# Binder substitutions against head decoration protein

How does a small helical protein cover greasy side chains when charged ones lie right beside them? That was the problem posed by this site on head decoration protein, where burying nonpolar surface risked stripping water from polar neighbors. We will follow a series of variants of a 70-residue minibinder, comparing each candidate with the baseline, the best design up to that point. All the structures and binding effects were computed, and none was measured.

The target sequence was: MSKTYVEPVHAGEFLLSEGAGKISREVIELAPGDALVAGQVLGQLTASGQFTPYSPEAEDGSETAKCILFASVASSDVLRRGRAVVRLAEVSEALLTGLDPDGEKSLAAQFIIVR

The starting binder was: SEEAEKARLIAILNRYTDLFSAMNQKDKAPEMKRLIAGLSLSDLKREVEYMGGIVAREMERNARKKAAAQ

Folding the sequences together gives this model.
Amino acid sequence: MSKTYVEPVHAGEFLLSEGAGKISREVIELAPGDALVAGQVLGQLTASGQFTPYSPEAEDGSETAKCILFASVASSDVLRRGRAVVRLAEVSEALLTGLDPDGEKSLAAQFIIVR
Amino acid sequence: SEEAEKARLIAILNRYTDLFSAMNQKDKAPEMKRLIAGLSLSDLKREVEYMGGIVAREMERNARKKAAAQ
Repeated sequence: MSKTYVEPVHAGEFLLSEGAGKISREVIELAPGDALVAGQVLGQLTASGQFTPYSPEAEDGSETAKCILFASVASSDVLRRGRAVVRLAEVSEALLTGLDPDGEKSLAAQFIIVR
Repeated sequence: SEEAEKARLIAILNRYTDLFSAMNQKDKAPEMKRLIAGLSLSDLKREVEYMGGIVAREMERNARKKAAAQ
């Protein structure tokens, strides 16, 4: 049986620049689910306020990109806490997971500029 | 005084915040202004340069998009 190693984006590797102090990052609550990588674009579920992968075809709030996961998190069947870039930053498009043009526009509304 | 200098820098950053919000989505400006008000003097100096650059780049992008659409 072969073992496939996939090197994830390192914590904050996608982050090209950020605002001063603590203005750009926050701790967020992540919904239960699969493991997530640093650079995962996230939306916010309206019902719980928890974050989950940005899902442009959803109707639960996650269809709007809101932030970007700073460091990877393991899979969990309960609520997880993570750090996210939530405003005022420049980020590398190549290192983001799940971004599309509508997501880029939504992130710009958070003062997050995709480069 | 330090407090006078902070007030001046905060005013500049609030103007930058309003300019960016007008180009994108204004409903995030109050939250940004609250966070700016809590910054130290050294962070405010850095933030003026950073946000100034962000606003200038966004204005340039919008001008290029407008020209390309004509």

The target offered nonpolar Ile23, Leu88, Phe111 and Ile113 among charged Lys22, Arg87, Glu90, Glu104 and Arg115. The binder met them with three helices and their connecting loops.

## Asp43 to Glu and Ile54 to Met

With Asp43 to Glu and Ile54 to Met, both in the binder's third helix, predicted binding was stronger. Asp43 had rested against target Ala20, whereas the longer glutamate formed a salt bridge with target Lys22. Met54 kept target Ile113 and traded Glu90 for Leu88 and Ala89, plausibly better company for a nonpolar chain. Either substitution could have been responsible, and both entered the baseline.

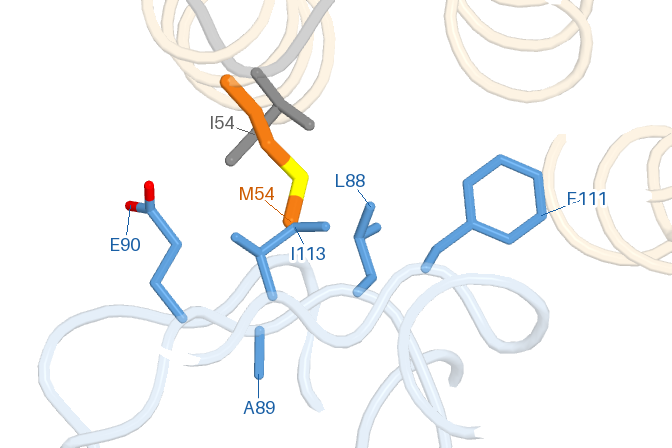
Ile54 to Met is shown with the old side chain gray, the new one orange, and target residues including Leu88, Ala89 and Ile113 blue. In every panel, a dashed line is a polar contact in that particular model; the description keeps to bonds found in a majority of the models.

## Phe20 to Asn, Glu47 to Asp and Tyr50 to Phe

Combining Phe20 to Asn, Glu47 to Asp and Tyr50 to Phe sent computed binding sharply down. In the first helix, Asn20 kept target Phe111 and hydrogen-bonded to the Ala109 backbone, but lost Ile113. In the third, Asp47 no longer reached target Leu88, and Phe50 gave up the hydrogen bond to target Ser17. Reduced nonpolar coverage may have contributed, although the three effects could not be separated. The baseline stayed.

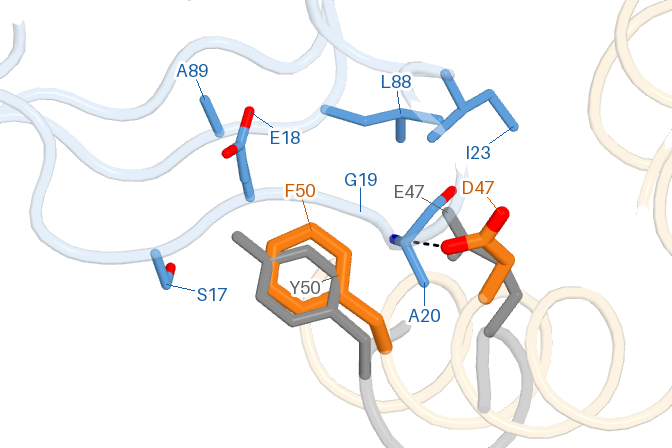
Tyr50 to Phe and Glu47 to Asp appear beside target Ser17, Gly19, Ala20 and Leu88.

## Arg34 to Glu, Leu35 to Met and Leu39 to Met

The candidate carrying Arg34 to Glu, Leu35 to Met and Leu39 to Met was less likely to bind, by the model, and was set aside. In the second helix, position 34 had no lasting target contact either way, and Met35 retained target Ile23 and Arg87. In the following loop, Met39 held target Ile23 but lost Lys22. Binder Met32 also left target Ile23, so perhaps the branched leucines had supported a better local fit.

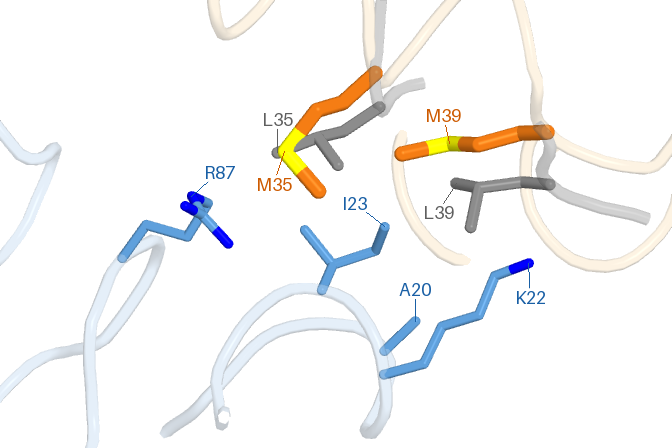
Leu35 to Met and Leu39 to Met are drawn with target Lys22, Ile23 and Arg87.

## Glu31 to Lys and Met54 to Ile

Glu31 to Lys with Met54 to Ile was predicted to diminish binding. On the second helix, Glu31 had formed a salt bridge with target Arg87, and lysine put a positive charge there instead. Ile54 touched target Glu90 in place of Leu88, Ala89 and Ile113. Repulsion and poorer packing were both plausible costs, and neither substitution was kept.

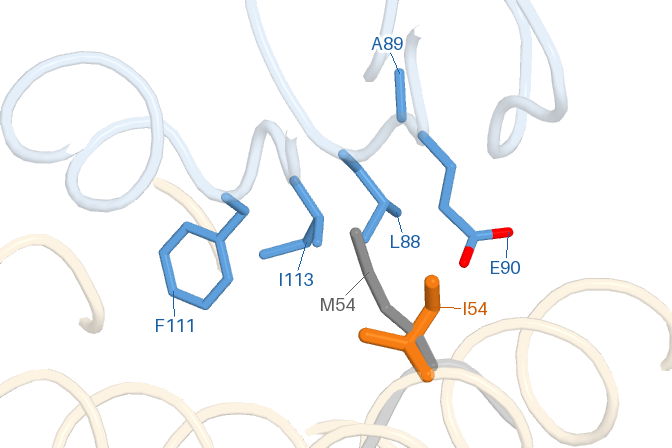
Met54 to Ile is shown near target Leu88, Glu90 and Ile113.

## Lys26 to Ser

Predicted affinity was much higher after Lys26 to Ser, in the loop between the binder's first two helices. Lysine had simply leaned on target Ala109. Serine preserved that contact and added a hydrogen bond to the Ala109 backbone. A short hydroxyl side chain can meet a peptide group with little loss of flexibility, which may explain the effect. This substitution came alone, so it earned the credit, and it joined the baseline.

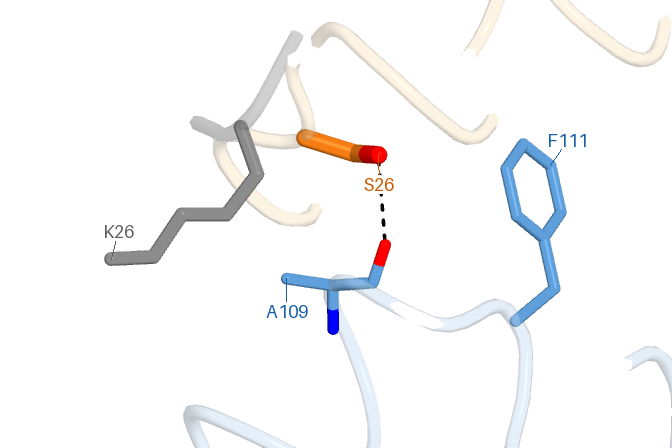
Lys26 to Ser appears with target Ala109 and Phe111.

## Leu35 to Ile and Arg57 to Glu

Leu35 to Ile and Arg57 to Glu together gave weaker predicted binding and were dropped. Ile35 still met target Ile23 and Arg87, but nearby binder Met32 lost target Ile23, and binder Leu39 lost target Lys22. On the third helix, Arg57 had paired with target Glu90. Glu57 paired with target Arg115 instead, yet remained near Glu90, where repulsion may have offset the new attraction.

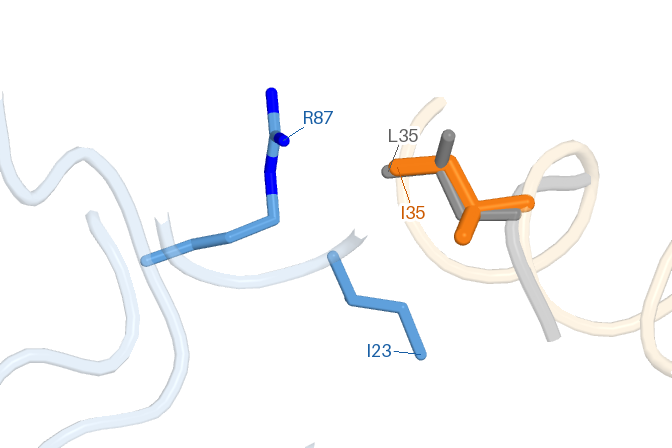
Leu35 to Ile is drawn beside target Ile23 and Arg87.

## Glu47 to Lys

Computed binding went down with Glu47 to Lys alone. Lysine retained the contact with target Gly19 and the hydrogen bond to the Ala20 backbone, and even added Ile23 and Leu88. However, target Lys22 lost its packing against binder Leu39 and its salt bridge with binder Glu43. The new positive charge may have displaced it. The baseline kept glutamate.

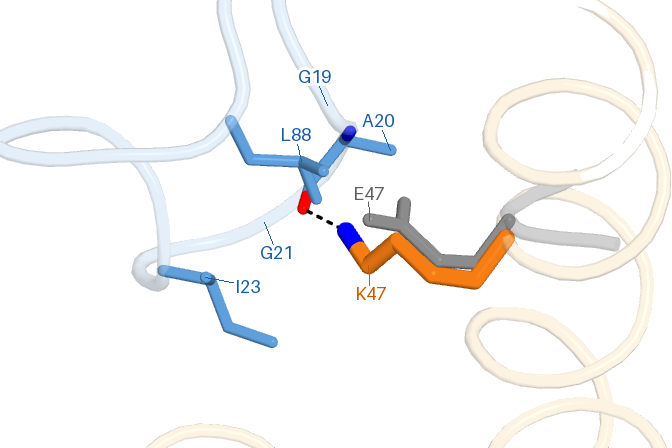
Glu47 to Lys is shown with target Gly19, Ala20, Ile23 and Leu88.

## Leu39 to Gly and Tyr50 to Phe

By the model, Leu39 to Gly with Tyr50 to Phe made the candidate far less likely to bind. Leu39 had covered target Lys22 and Ile23, while Tyr50 had hydrogen-bonded to target Ser17 and lain across Glu18, Gly19 and Leu88. The altered binder could not be placed reliably, so there were no new contacts to interpret. Glycine removed a side chain and may have loosened the loop. Neither substitution went forward.

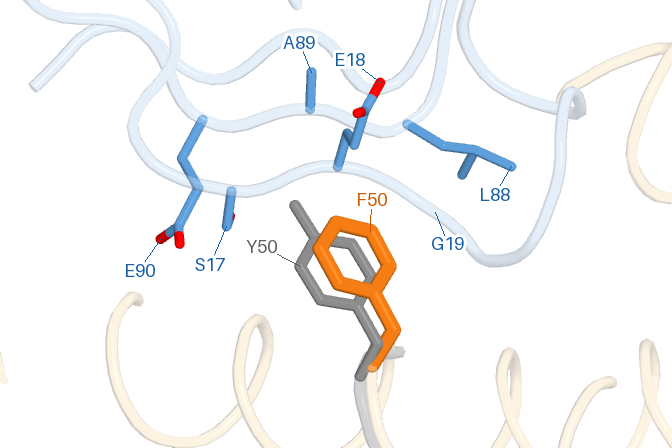
Tyr50 to Phe appears near target Ser17, Glu18, Gly19 and Leu88.

## Thr17 to Ile and Met32 to Leu

Thr17 to Ile and Met32 to Leu left predicted binding about the same, and the baseline stood. Position 17, in the first helix, touched target Phe111 with either side chain. In the second helix, Leu32 also kept Phe111, while exchanging target Ile23 and Arg87 for Leu88. One set of nonpolar contacts seemed to serve about as well as the other.

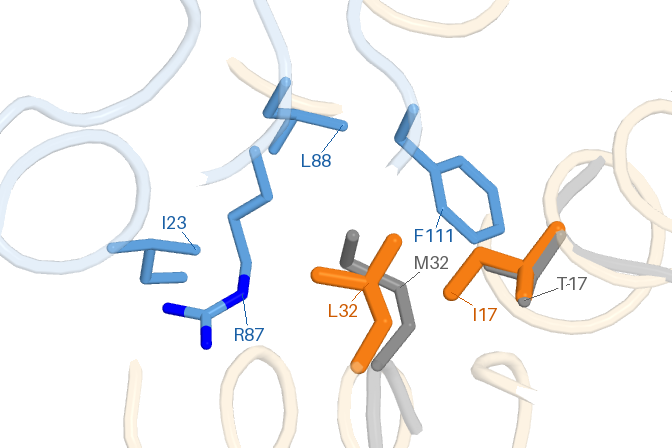
Met32 to Leu and Thr17 to Ile are drawn with target Ile23, Arg87, Leu88 and Phe111.

## Ser21 to Ala

Predicted affinity hardly moved with Ser21 to Ala, which was not adopted. This first-helix position only grazed target Phe111 before and after, suggesting that the hydroxyl contributed little.

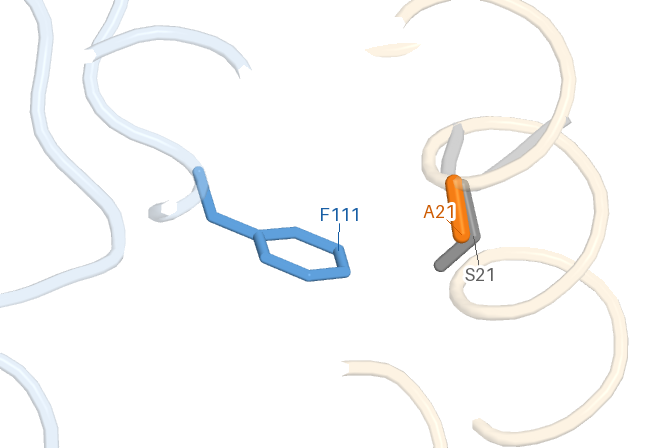
Ser21 to Ala is shown beside target Phe111.

## Phe20 to Leu, Met32 to Leu and Tyr50 to Met

Together, Phe20 to Leu, Met32 to Leu and Tyr50 to Met were predicted to boost binding. Leu20 kept target Phe111 but released Ile113, and Leu32 again exchanged target Ile23 and Arg87 for Leu88. Met50 covered target Ser17, Glu18, Gly19 and Leu88 as tyrosine had, without the hydrogen bond. Losing that bond was therefore an insufficient explanation for the Phe50 candidates.

Binder Ser21 and Ser26 also settled against target Phe111, so replacing the aromatic rings may have allowed a closer fit. The credit belonged to the combination, which became the baseline.

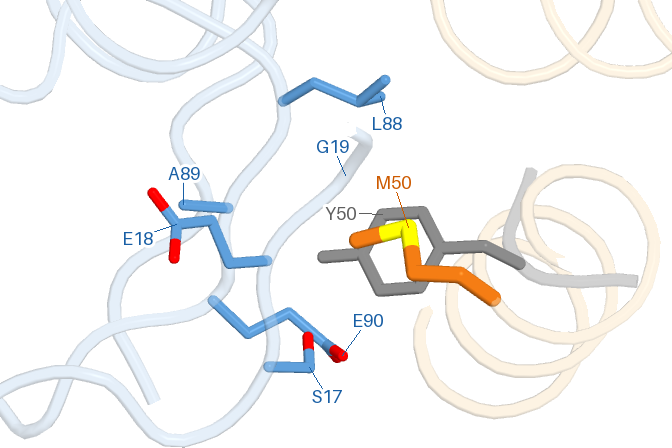
Tyr50 to Met appears with target Ser17, Glu18, Gly19 and Leu88.

## Leu32 to Met

The reversal Leu32 to Met left computed binding essentially level. Methionine added target Ile23 and Arg87 to the existing Leu88 and Phe111 contacts, while binder Ser26 slipped off target Phe111. Both side chains apparently suited this spot, suggesting that the preceding gain owed more to position 20, position 50 or both. Leu32 stayed.

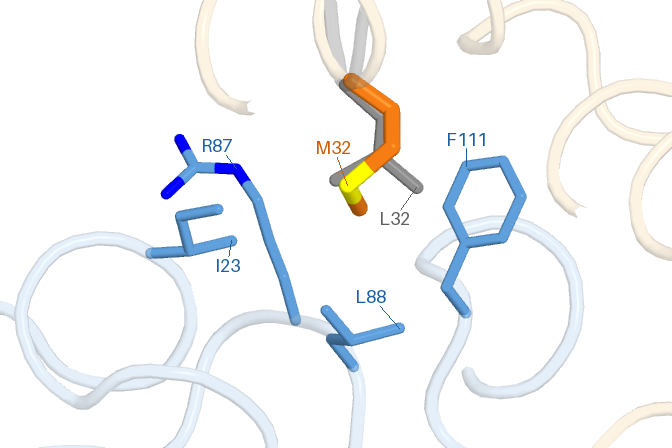
Leu32 to Met is drawn among target Ile23, Arg87, Leu88 and Phe111.

## Thr17 to Ile and Leu32 to Arg

Predicted binding was far weaker with Thr17 to Ile and Leu32 to Arg, and both were discarded. Ile17 still touched target Phe111. Arg32 retained target Leu88 and Phe111 and hydrogen-bonded to the Gln110 backbone, but it pressed a positive charge against target Arg87, whose salt bridge with binder Glu31 disappeared. Since Ile17 had been tolerated earlier, the likelier cause was arginine, caught between nonpolar residues and a like charge.

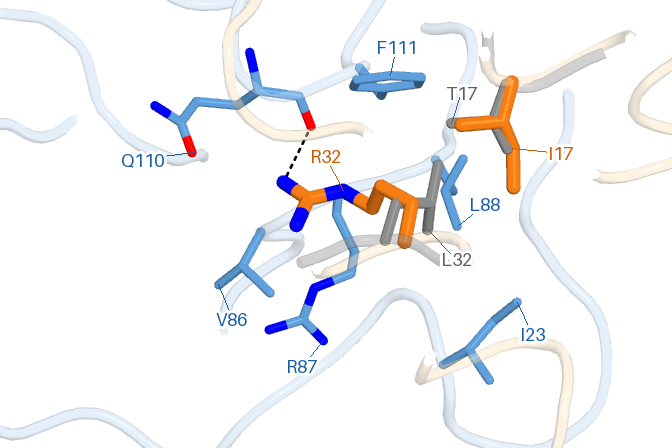
Leu32 to Arg and Thr17 to Ile are shown with target Arg87, Leu88, Gln110 and Phe111.

## Lys28 to Tyr, Leu32 to Ile and Leu39 to Glu

Lys28 to Tyr, Leu32 to Ile and Leu39 to Glu yielded lower predicted affinity. In the first loop, Tyr28 kept target Gln110, added Phe111 and hydrogen-bonded to Arg87. Ile32 traded target Leu88 for Arg87, while Glu39 only brushed target Ala20 and Ile23, giving up leucine's hold on Lys22 and Ile23. The salt bridges from binder Glu31 and Glu43 also vanished. These losses probably outweighed the additions, and the baseline was retained.

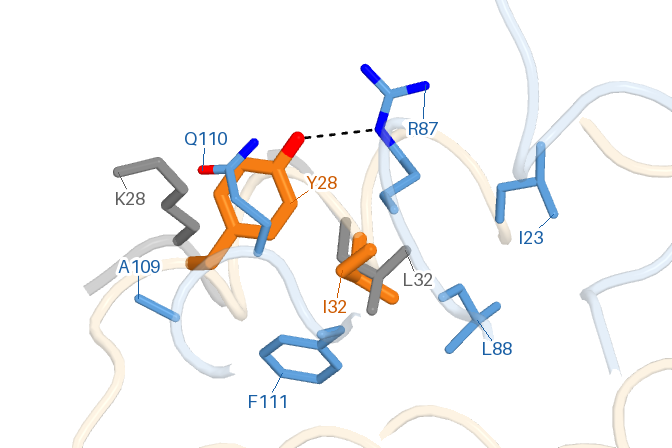
Lys28 to Tyr and Leu32 to Ile appear beside target Arg87, Leu88, Gln110 and Phe111.

## Ser21 to Ala and Pro30 to Glu

With Ser21 to Ala and Pro30 to Glu, the candidate was about as likely to bind as the baseline, by the model. Alanine lay against target Phe111 as serine had, although binder Thr17 lost its contact with that ring. Position 30, in the second helix, had no consistent target partner in either form. Neither substitution was taken up.

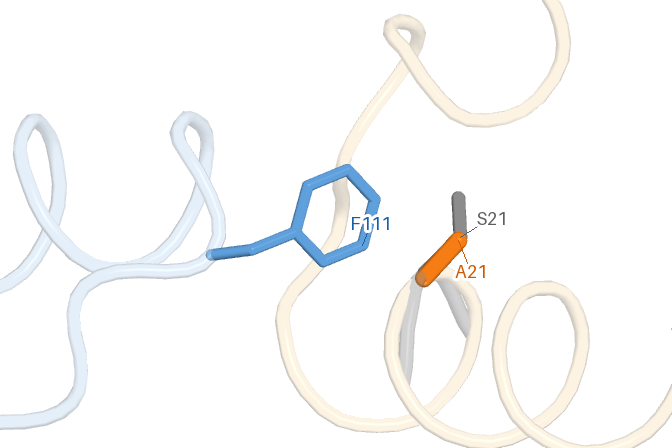
Ser21 to Ala is drawn next to target Phe111.

## Glu58 to Gln

Glu58 to Gln made no appreciable difference to predicted binding, so glutamate remained. On the third helix, it had formed a salt bridge with target Arg115, whereas glutamine merely skimmed target Ile113. Binder Arg61 gained packing against Arg115 and lost its hydrogen bond to the target's Val114 backbone. The bridge may have been worth little, as often happens when water competes for the charges.

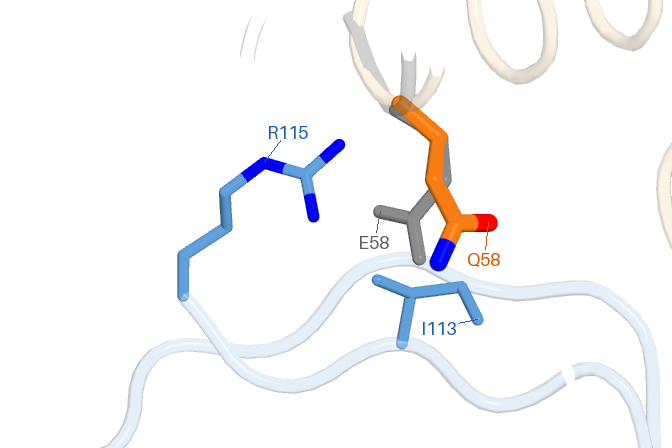
Glu58 to Gln is shown with target Ile113 and Arg115.

## Ala29 to Phe, Met54 to Leu and Arg61 to Ala

When Ala29 to Phe, Met54 to Leu and Arg61 to Ala were combined, computed binding went down. Despite its size, Phe29 in the second helix scarcely reached target Phe111, just like alanine. Leu54 kept target Glu90 and Ile113 but lost Leu88. Farther along the third helix, Ala61 surrendered the salt bridge to target Glu104 and the hydrogen bond to the Val114 backbone. Losses at either position could have mattered, and the baseline held.

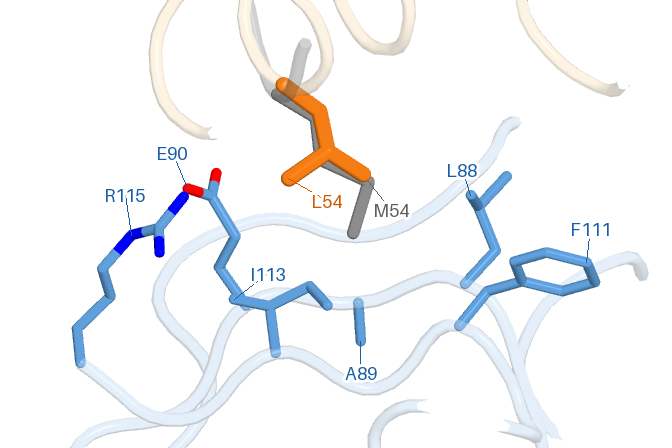
Met54 to Leu appears near target Leu88, Glu90 and Ile113.

## Asn14 to Asp

After Asn14 to Asp, predicted affinity was practically unchanged. Neither side chain made a persistent target contact from this first-helix position, so the added charge presumably had little to act on. Asn14 was retained.

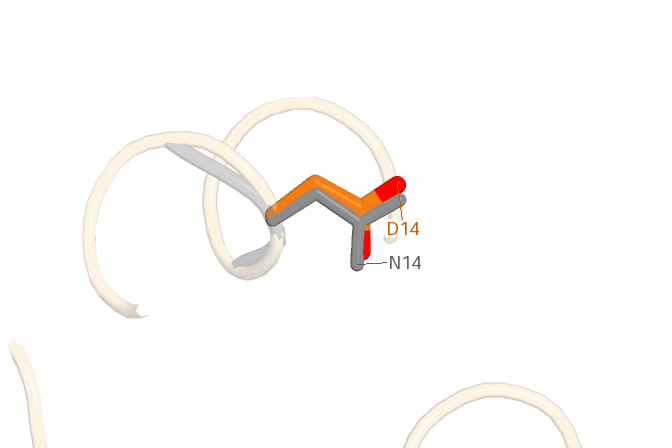
Asn14 to Asp is shown with no target residue near enough to draw.

## What the predictions favored

The best design overall carried Phe20 to Leu, Lys26 to Ser, Met32 to Leu, Asp43 to Glu, Tyr50 to Met and Ile54 to Met. Its predicted binding was much stronger than that of the starting binder, and its interface was modelled with confidence.

Its sequence was: SEEAEKARLIAILNRYTDLLSAMNQSDKAPELKRLIAGLSLSELKREVEMMGGMVAREMERNARKKAAAQ

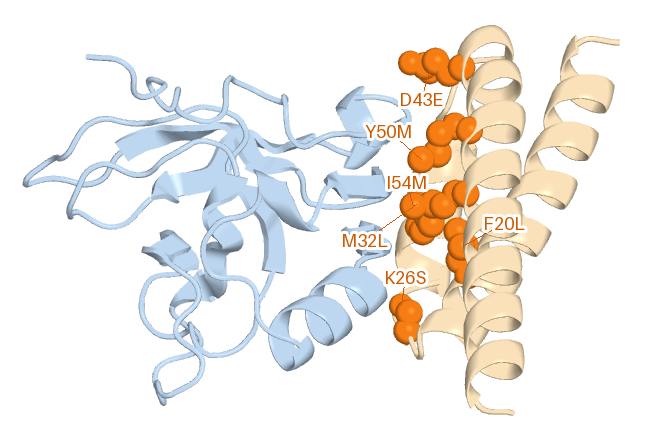
The whole complex shows the target in pale blue and the binder in pale orange, with side chains that differ from the start as orange spheres.

So what did this target want? The predictions favored aliphatic coverage of its nonpolar surface: binder Leu20 against target Phe111, leucine or methionine at binder position 32 against target Leu88 and Phe111, and binder Leu35 and Leu39 over target Ile23. Binder Met50, Met51 and Met54 gathered around target Leu88. Most of these preferences came from grouped substitutions, and Met51 was never varied. The clearest single preference was serine at binder position 26, hydrogen-bonded to the target's Ala109 backbone.

Around that core, the predictions favored complementary charges, with binder Glu31, Glu43, Arg57 and Arg61 facing target Arg87, Lys22, Glu90 and Glu104, respectively. Binder positions 14, 21, 30 and 58 tolerated the substitutions tried. The features to avoid, by the model, were lysine at binder position 47 and, on the evidence of combinations, positive charge at 31 or 32, negative charge at 57, asparagine at 20, phenylalanine at 50, and the loss of leucine at 39.